# Shaping a minibinder for a fungal GST-domain protein

The target is a GST C-terminal domain-containing protein from Dothideomycetes fungi, possibly represented here by a single domain. Its binding site combines hydrophobic helical surfaces with charged side chains and exposed loop backbone.

Target sequence: MPPITLYFLQASRCIRTAWLLEELGLDYELVFSDRVNQKAPEDFKLASGNPLGKFPTIKDGKLTIGESDPAQRVKVRQWIHASEATFALHALAILYARWNVKDVPEGALEAAEERMAVNVQNDMSWLETELSLSPGQFLCGDHVTAADIMMQFSAQFILARDLGTLGKEWPNINKWLEACKKTDSYQRAVKKTGYEL

Starting binder, 86 residues: SSDEEEVERELQKFAKAFARVFGFPISKKNQRLLKRILRRAKKKGISLQKVLAQVGIRRLAAAAREGSDAALERVLDDVAEEVAAQ

Predicted structure:
């Protein structure tokens, strides 16, 4: 029986799809593409993880009301939302400024990034605190959930590109990222895809 | 094993993994819907693993907006339509 074909773009959200399929125990074939001028070819819509980018950019206040019962379902959903609606949103604003702001006085871009960094700093410090409160190695406990699958890329991307970090370290985030890397499912995903960031 | 036994086996395996990864179980209603989708896929010679992968991928993509069983039902409706069209 032919498995699904995953169209995998290097250094992208596509790692989330590969990691998800490994966690679900589902087989897949790979068609790999590097980036060309920082762009993804249009033919990677379904399998490339592009559908994950259709999240609203406006925060849903209803999702932020409840620390109702510590239901794992609610916590997992909140992190999935935050991975794009706050973490990626705030980090990409800085990255896009780096890519597109030109011909400005020396130090002007650095000053703008420093001011934009406040939101990334708040996001990362929130994640740091929540990891310190987790009953296990992962965001929602002792095993990987969709929260980790979605958040790992966002946090790794922020750190790897220094997007608003301003030289700050978050030890619990670092420890958590190492725990994610040590899972068999993540290692299988990376080995099969050749993922690098 | 018959086709029905394969479909049931794959459904139960997927449902267990789904609950662990997404933090909520697939409702009995949605398990019946998924079972129908898998039976149709099997009859048409479509890979069950391919159908289940689509469900998982689309559920992850939808989860930031809605993390409910109703959101999963909408994903399953879309997948059912695509399986029927093949």
């Amino acid at each position: 029986m032919p498995p699904i074909t995953l169209y995998f773009l290097q250094a992208s959200r596509c790692i989330r799809t590969a990691w998800l399929l490994e966690e679900l125990g589902l087989d897949y074939e790979l068609v790999f593409s590097d980036r060309v001028n920082q762009k993804a070819p249009e033919d990677f819509k379904l399998a490339s993880g592009n559908p994950l980018g259709k999240f609203p950019t406006i925060k849903d206040g209803k999702l932020t009301i409840g620390e109702s019962d510590p239901a794992q379902r609610v916590k997992v959903r909140q992190w999935i939302h935050a991975s794009e609606a706050t973490f990626a949103l705030h980090a990409l604003a800085i990255l896009y400024a780096r890519w597109n702001v030109k011909d400005v006085p020396e130090g002007a871009l650095e000053a703008a990034e420093e001011r934009m960094a406040v939101n990334v700093q708040n996001d990362m410090s929130w994640l740091e605190t929540e990891l310190s409160l987790s009953p296990g190695q992962f965001l929602c406990g002792d095993h990987v959930t969709a929260a980790d699958i979605m958040m790992q890329f966002s946090a790794q991307f922020i750190l790897a590109r220094d997007l608003g970090t301003l030289g700050k370290e978050w030890p619990n985030i670092n420890k958590w990222l190492e725990a994610c890397k040590k899972t068999d499912s993540y290692q299988r995903a990376v080995k099969k895809t050749g993922y690098e960031l | 094993s018959s086709d029905e036994e394969e479909v049931e086996r794959e459904l139960q395996k997927f449902a267990k993994a789904f609950a662990r990864v997404f933090g909520f179980p697939i409702s009995k209603k949605n398990q019946r819907l998924l079972k129908r989708i898998l039976r149709r896929a099997k009859k048409k010679g479509i890979s069950l693993q391919k159908v289940l992968a689509q469900v998982g991928i689309r559920r992850l993509a939808a989860a930031a907006r809605e993390g409910s069983d109703a959101a999963l039902e909408r994903v399953l409706d879309d997948v059912a339509e695509e399986v029927a069209a093949q």

All structures and binding outcomes here come from computer predictions, not measurements.

Initially, the binder's first helix lies against target Glu23, Leu24, Leu26, His143 and Ala146, and the following loop meets target Arg73. Its third helix runs from target Ile4 past Leu20 toward Ile80 and His81. Each mutant is compared with the baseline, the best design so far.

## Gly67→Leu

What does Gly67→Leu do to predicted binding? Essentially nothing, so the baseline stays.

This binder loop glycine only grazes target Arg73 and Arg77. Leucine rests against target Arg77, Ile80 and His81, with a backbone hydrogen bond to His81. However, the pose shifts: binder Arg20 loses its hydrogen bond to target Glu23's backbone, and binder Ala64 leaves His81. The gains and losses may cancel.

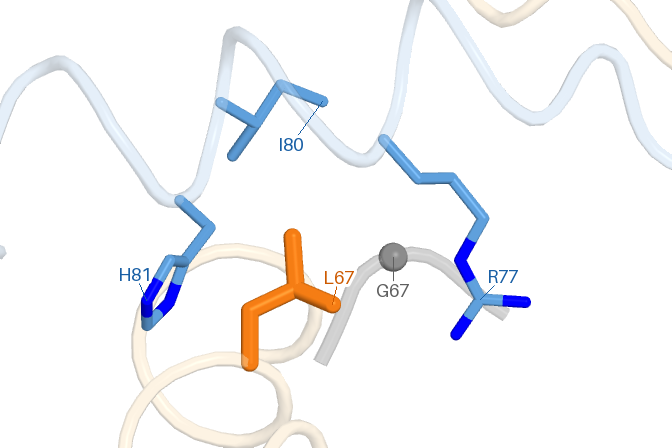
Gly67→Leu, with the old binder overlaid on the new pose: old side chain gray, new orange, and target Arg77, Ile80 and His81 blue. Here and below, any dashes link polar atoms that lie close in one sampled model; a bond that most other predictions lack is treated as absent in the text.

## Val21→Asp + Ala64→Ile

Keep, cut or indifferent: what is the call on Val21→Asp + Ala64→Ile? Cut; predicted binding worsens.

Binder Val21, in the first helix, nestles against target Glu23, Leu24 and Ala146, sharing a backbone hydrogen bond with Ala146. Binder Ala64 touches target Phe55 and His81. The mutant cannot be placed reliably. Burying aspartate's charge in a largely hydrophobic spot is a plausible cause, though isoleucine's bulk could also contribute.

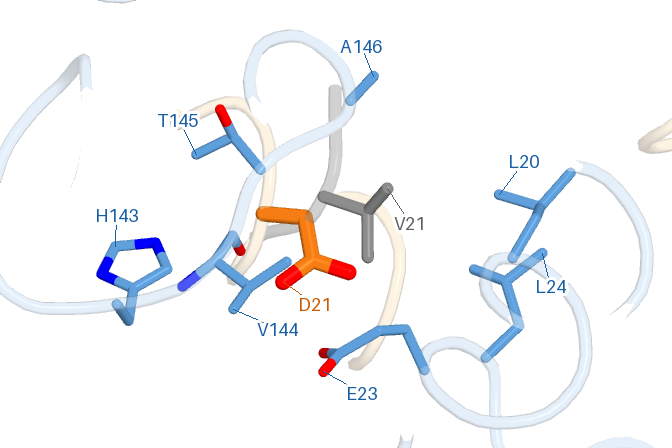
Val21→Asp overlaid on the earlier pose, with target Leu20, Glu23, Leu24 and His143 through Ala146.

## Lys16→Leu + Gly67→Asn

Is the target expected to be held more firmly with Lys16→Leu + Gly67→Asn? Yes, and this mutant becomes the baseline.

Binder position 16, in the first helix, has no lasting contact either way. Asn67 lies against target Arg73 and Arg77 and hydrogen-bonds to Arg73's backbone. The pose shifts, and binder Val21 leaves target Glu23. An amide may suit this polar patch better than leucine does, but neither swap is tested alone.

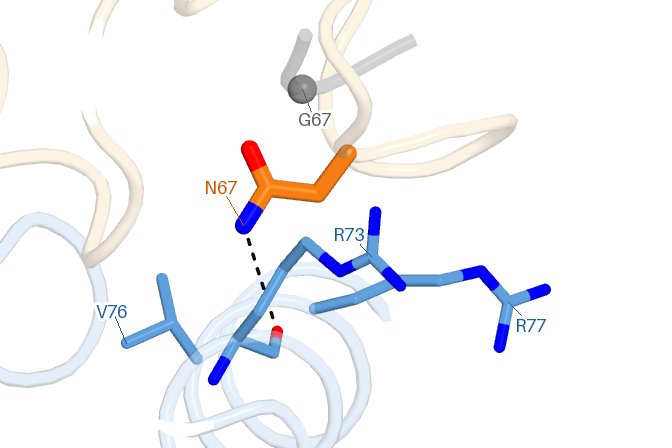
Gly67→Asn with target Arg73, Val76 and Arg77.

## Arg20→Leu + Gln31→Tyr

Does Arg20→Leu + Gln31→Tyr undermine the baseline's predicted binding? Yes, so both swaps are dropped.

Binder Arg20 leans on target His143 and forms a backbone hydrogen bond to it, while Gln31, in the binder's second helix, has no consistent partner. No dependable pose emerges for the mutant. Losing arginine's long, polar side chain is the likelier explanation, although tyrosine is not ruled out.

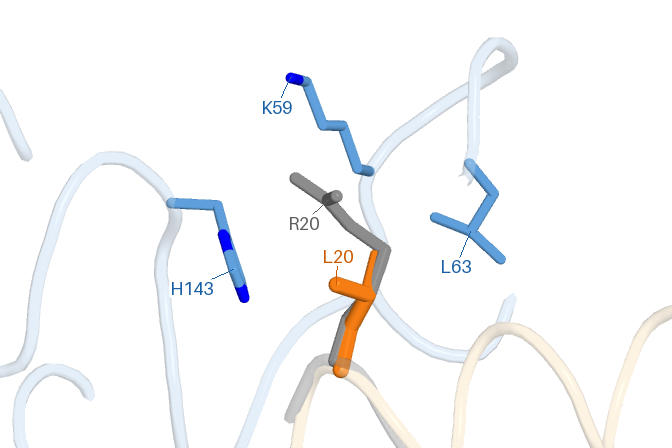
Arg20→Leu with target Lys59, Leu63 and His143.

## Phe14→Ser + Ala15→Leu

Is the Phe14→Ser + Ala15→Leu mutant predicted to bind more tightly than the baseline? No, far more weakly, and it is discarded.

In the binder's first helix, Phe14 covers target Leu26, while Ala15 makes no regular contact. The mutant's placement is uncertain. Small, polar serine probably cannot replace the ring's hydrophobic packing, though the effect of leucine is unknown.

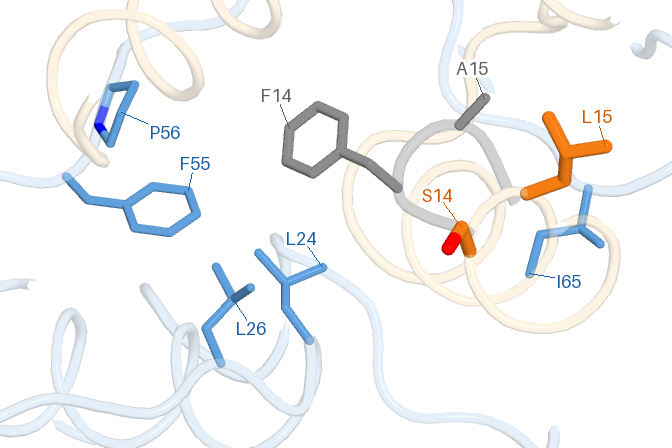
Phe14→Ser + Ala15→Leu with target Leu24, Leu26, Phe55, Pro56 and Ile65.

## Arg58→His

What consequence does Arg58→His have for computed binding? None to speak of; arginine stays.

Neither side chain at this third-helix position engages the target steadily, which may explain why changing its size and charge matters so little.

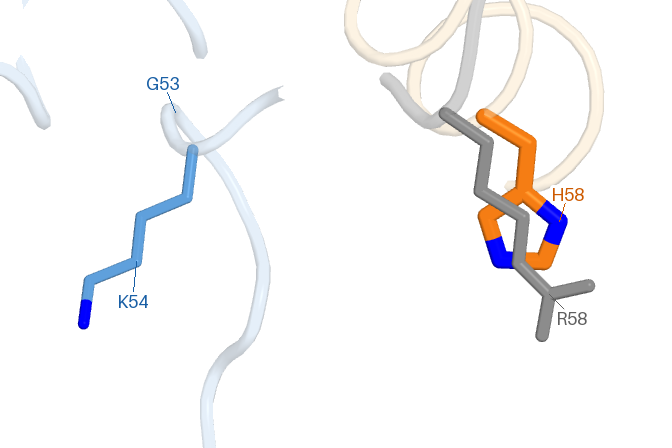
Arg58→His with target Gly53 and Lys54.

## Ala19→Gln + Phe22→Tyr + Pro25→Lys

Keep, cut or indifferent for Ala19→Gln + Phe22→Tyr + Pro25→Lys? Indifferent; predicted binding is flat, and the baseline stands.

Binder position 19 remains without a firm contact. Tyr22, at the end of the first helix, retains phenylalanine's contact with target Ala146 but loses target Leu20. In the binder loop, Lys25 gives up proline's contact with target Ser68. The pose shifts, and these contacts appear dispensable in this combination.

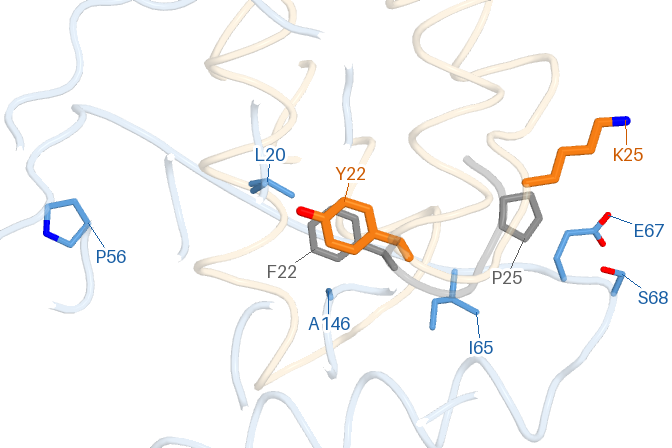
Phe22→Tyr + Pro25→Lys with target residues including Leu20, Ser68 and Ala146.

## Ala19→Pro

Does Ala19→Pro leave the target more firmly bound in the prediction? No, about as firmly, so alanine stays.

Neither residue holds a target contact. The pose shifts, and binder Asn67 gains a backbone hydrogen bond to target Arg73. Proline usually disrupts helices, and the contacts do not clearly explain its tolerance here.

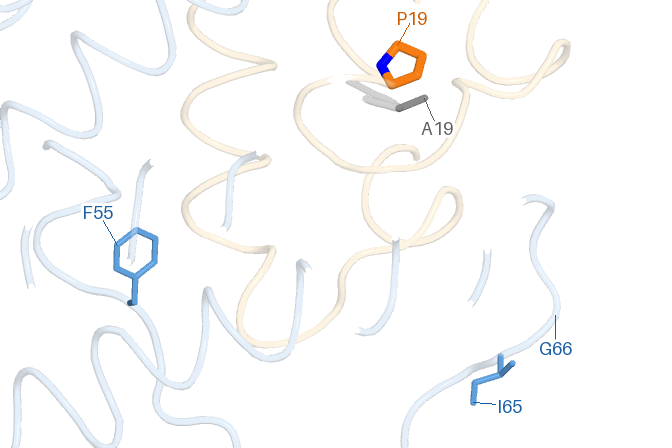
Ala19→Pro with target Phe55, Ile65 and Gly66.

## Gln49→Leu + Arg58→Ala

Does Gln49→Leu + Arg58→Ala undercut what the baseline does well? Yes, predicted binding weakens, and the pair is set aside.

Gln49, in the binder's third helix, touches target Leu26 and hydrogen-bonds to target Asp27's backbone. Leucine's side chain cannot form that bond and merely brushes both residues. Binder position 58 stays disengaged, so the loss at 49 is the likelier cause, even though binder Asn67 gains a backbone hydrogen bond to target Arg73.

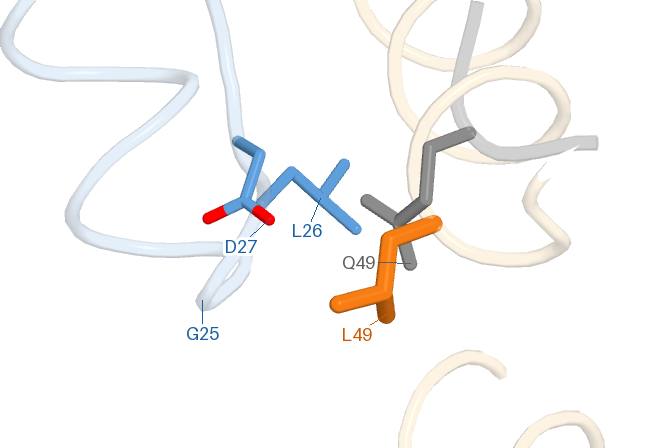
Gln49→Leu with target Gly25, Leu26 and Asp27.

## Arg20→Phe + Leu34→Arg

Does Arg20→Phe + Leu34→Arg tighten modelled binding? No, it becomes far weaker, and the baseline is retained.

Binder Arg20, the partner of target His143, is again replaced, and again no trustworthy pose results. This suggests that hydrophobic side chains substitute poorly there. Binder Leu34 has no stable target contact, but a charge in its place might disturb the second helix's packing within the binder.

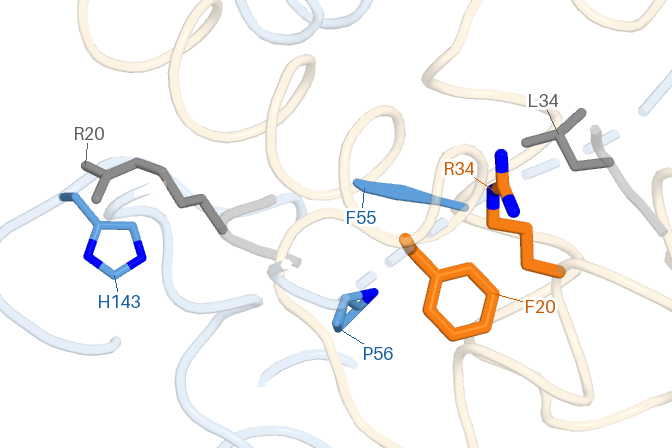
Arg20→Phe + Leu34→Arg overlaid on the earlier pose, with target Phe55, Pro56 and His143.

## Ala15→Tyr + Ala17→Ile

How does Ala15→Tyr + Ala17→Ile affect binding? It is predicted to weaken, so both alanines stay.

Binder position 15 still finds no steady partner, and Ile17 meets target Leu24 as alanine does. The pose shifts, however: binder Phe14 moves from target Leu26 to Leu24, and binder Val21 loses Leu24. The added bulk may push the first helix out of its close fit.

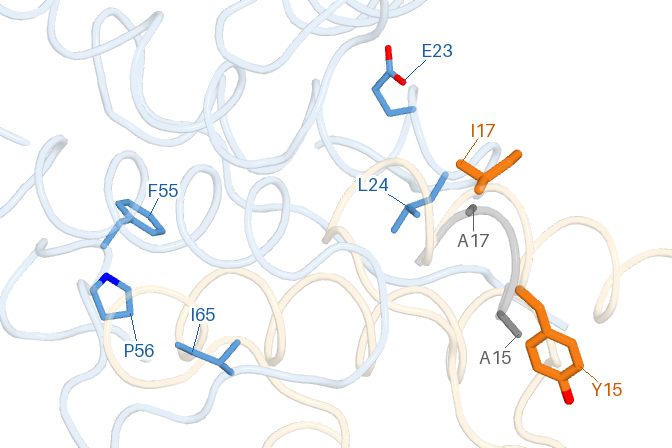
Ala15→Tyr + Ala17→Ile with target Glu23, Leu24, Phe55, Pro56 and Ile65.

## Gly23→Ala

What is the call on Gly23→Ala: keep, cut or indifferent? Keep; predicted binding improves, giving a new baseline.

In the loop after the binder's first helix, glycine skims target Asp69, Gln72 and Arg73. Alanine settles against Gln72. Its methyl group may add packing or restrain the loop, and here a lone swap accounts for the gain.

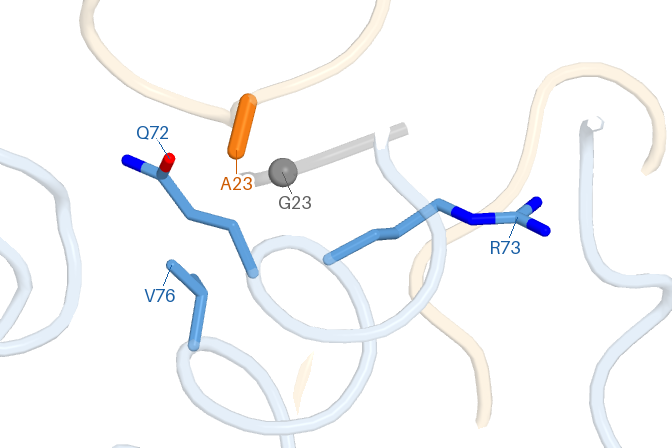
Gly23→Ala with target Gln72, Arg73 and Val76.

## Ala23→Pro

Would Ala23→Pro be expected to hold the target more firmly? No, less firmly; alanine remains.

Proline keeps target Gln72 and reaches target Val76, while binder Arg65 gains a backbone hydrogen bond to target Arg77. These additions do not explain the decline. Proline's rigid backbone or missing amide hydrogen may suit this loop poorly.

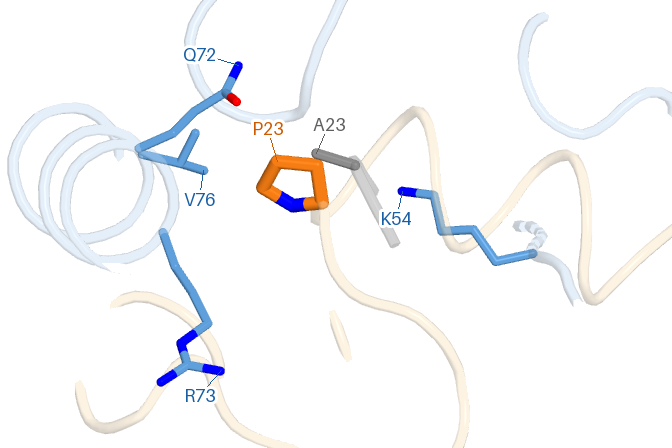
Ala23→Pro with target Lys54, Gln72, Arg73 and Val76.

## Gln54→Thr + Gly56→Ala + Arg59→Gln

Does Gln54→Thr + Gly56→Ala + Arg59→Gln undermine the baseline's computed binding? No, it builds on it, and all three swaps carry forward.

All lie in the binder's third helix. Thr54 touches target Ile4 more lightly than glutamine does. Ala56 grazes target Leu26 as well as glycine's neighbours, target Leu20 and Leu24. Position 59 has no persistent contact either way, and binder Ala64 loses target Ile80 and His81. The contacts leave the gain unexplained. Alanine may stabilize the helix, but no swap can be credited individually.

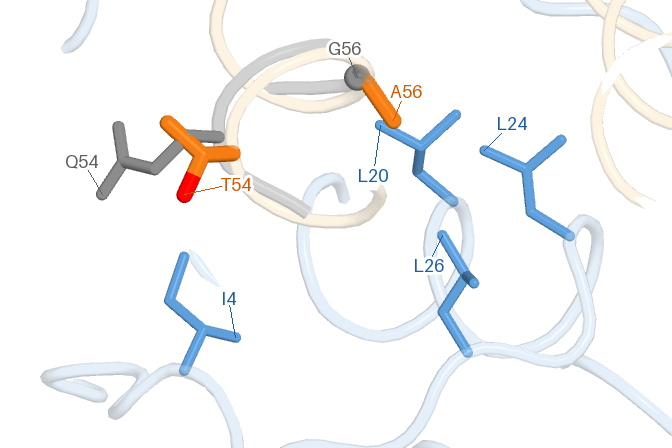
Gln54→Thr + Gly56→Ala with target Ile4, Leu20, Leu24 and Leu26.

## Gln49→Glu + Ala61→Met + Glu66→Lys

Does the Gln49→Glu + Ala61→Met + Glu66→Lys mutant bind more tightly? No, predicted binding is essentially unchanged, and the baseline holds.

In a shifted pose, binder Glu49 preserves the hydrogen bond to target Asp27's backbone, despite bringing like charges together. Binder position 61 remains unengaged, and loop residue Lys66 newly brushes target Arg77. Alongside the Leu49 mutant, this suggests that hydrogen bonding matters at position 49.

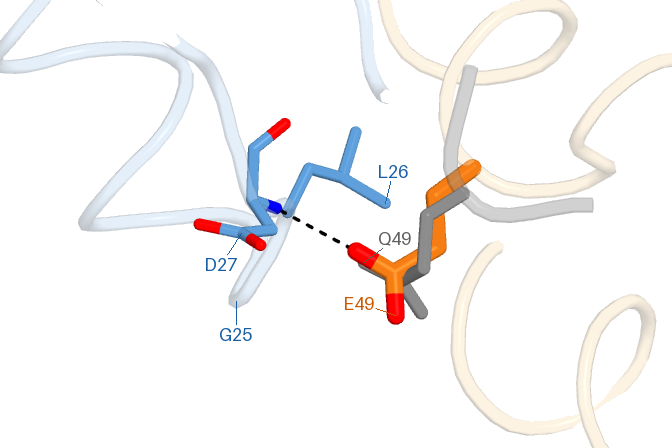
Gln49→Glu with target Gly25, Leu26 and Asp27.

## Ala23→Gly

What consequence does Ala23→Gly have for predicted binding? Essentially none, and alanine is retained.

The pose shifts, and packing against target Gln72 gives way to faint contact with Gln72 and Arg73. The contacts do not explain why undoing an earlier gain costs so little. Alanine's advantage may depend on the surrounding sequence, which now has a different third helix.

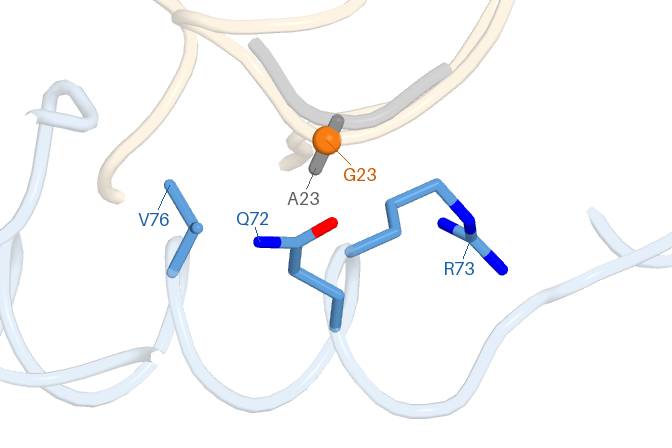
Ala23→Gly with target Gln72, Arg73 and Val76.

## What this target wants from a binder

The best design carries Lys16→Leu + Gly23→Ala + Gln54→Thr + Gly56→Ala + Arg59→Gln + Gly67→Asn. It is predicted to bind far better than the start, with a confidently modelled interface.

Final sequence: SSDEEEVERELQKFALAFARVFAFPISKKNQRLLKRILRRAKKKGISLQKVLATVAIRQLAAAARENSDAALERVLDDVAEEVAAQ

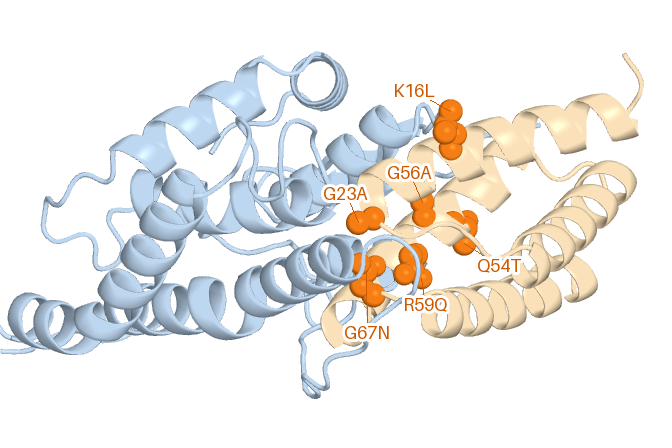
The final complex, with the target pale blue, the binder pale orange and side chains that differ from the start as orange spheres.

The predictions favor a hydrophobic core: binder Phe14, Ala17, Val21 and Phe22 covering target Leu20, Leu24, Leu26 and Ala146, with tyrosine apparently tolerated at 22. Binder Leu52, Ala53, Ile57 and Leu60, never varied here, extend that packing across a surface including target Ile4, Leu21 and Met150.

Around this core, they favor polar binder residues: Arg20 beside target His143, a hydrogen-bonding side chain at 49 for target Asp27's backbone, and Asn67 against target Arg73 and Arg77. Binder position 23, facing target Gln72, does best with a small residue, alanine matching or beating glycine.

The predictions disfavor proline at binder position 23. Less certainly, because the swaps come in pairs, they disfavor serine at 14, added bulk at 15 and 17, hydrophobic replacements at 20 or 49, and aspartate at 21. Extra contact alone does not ensure stronger predicted binding.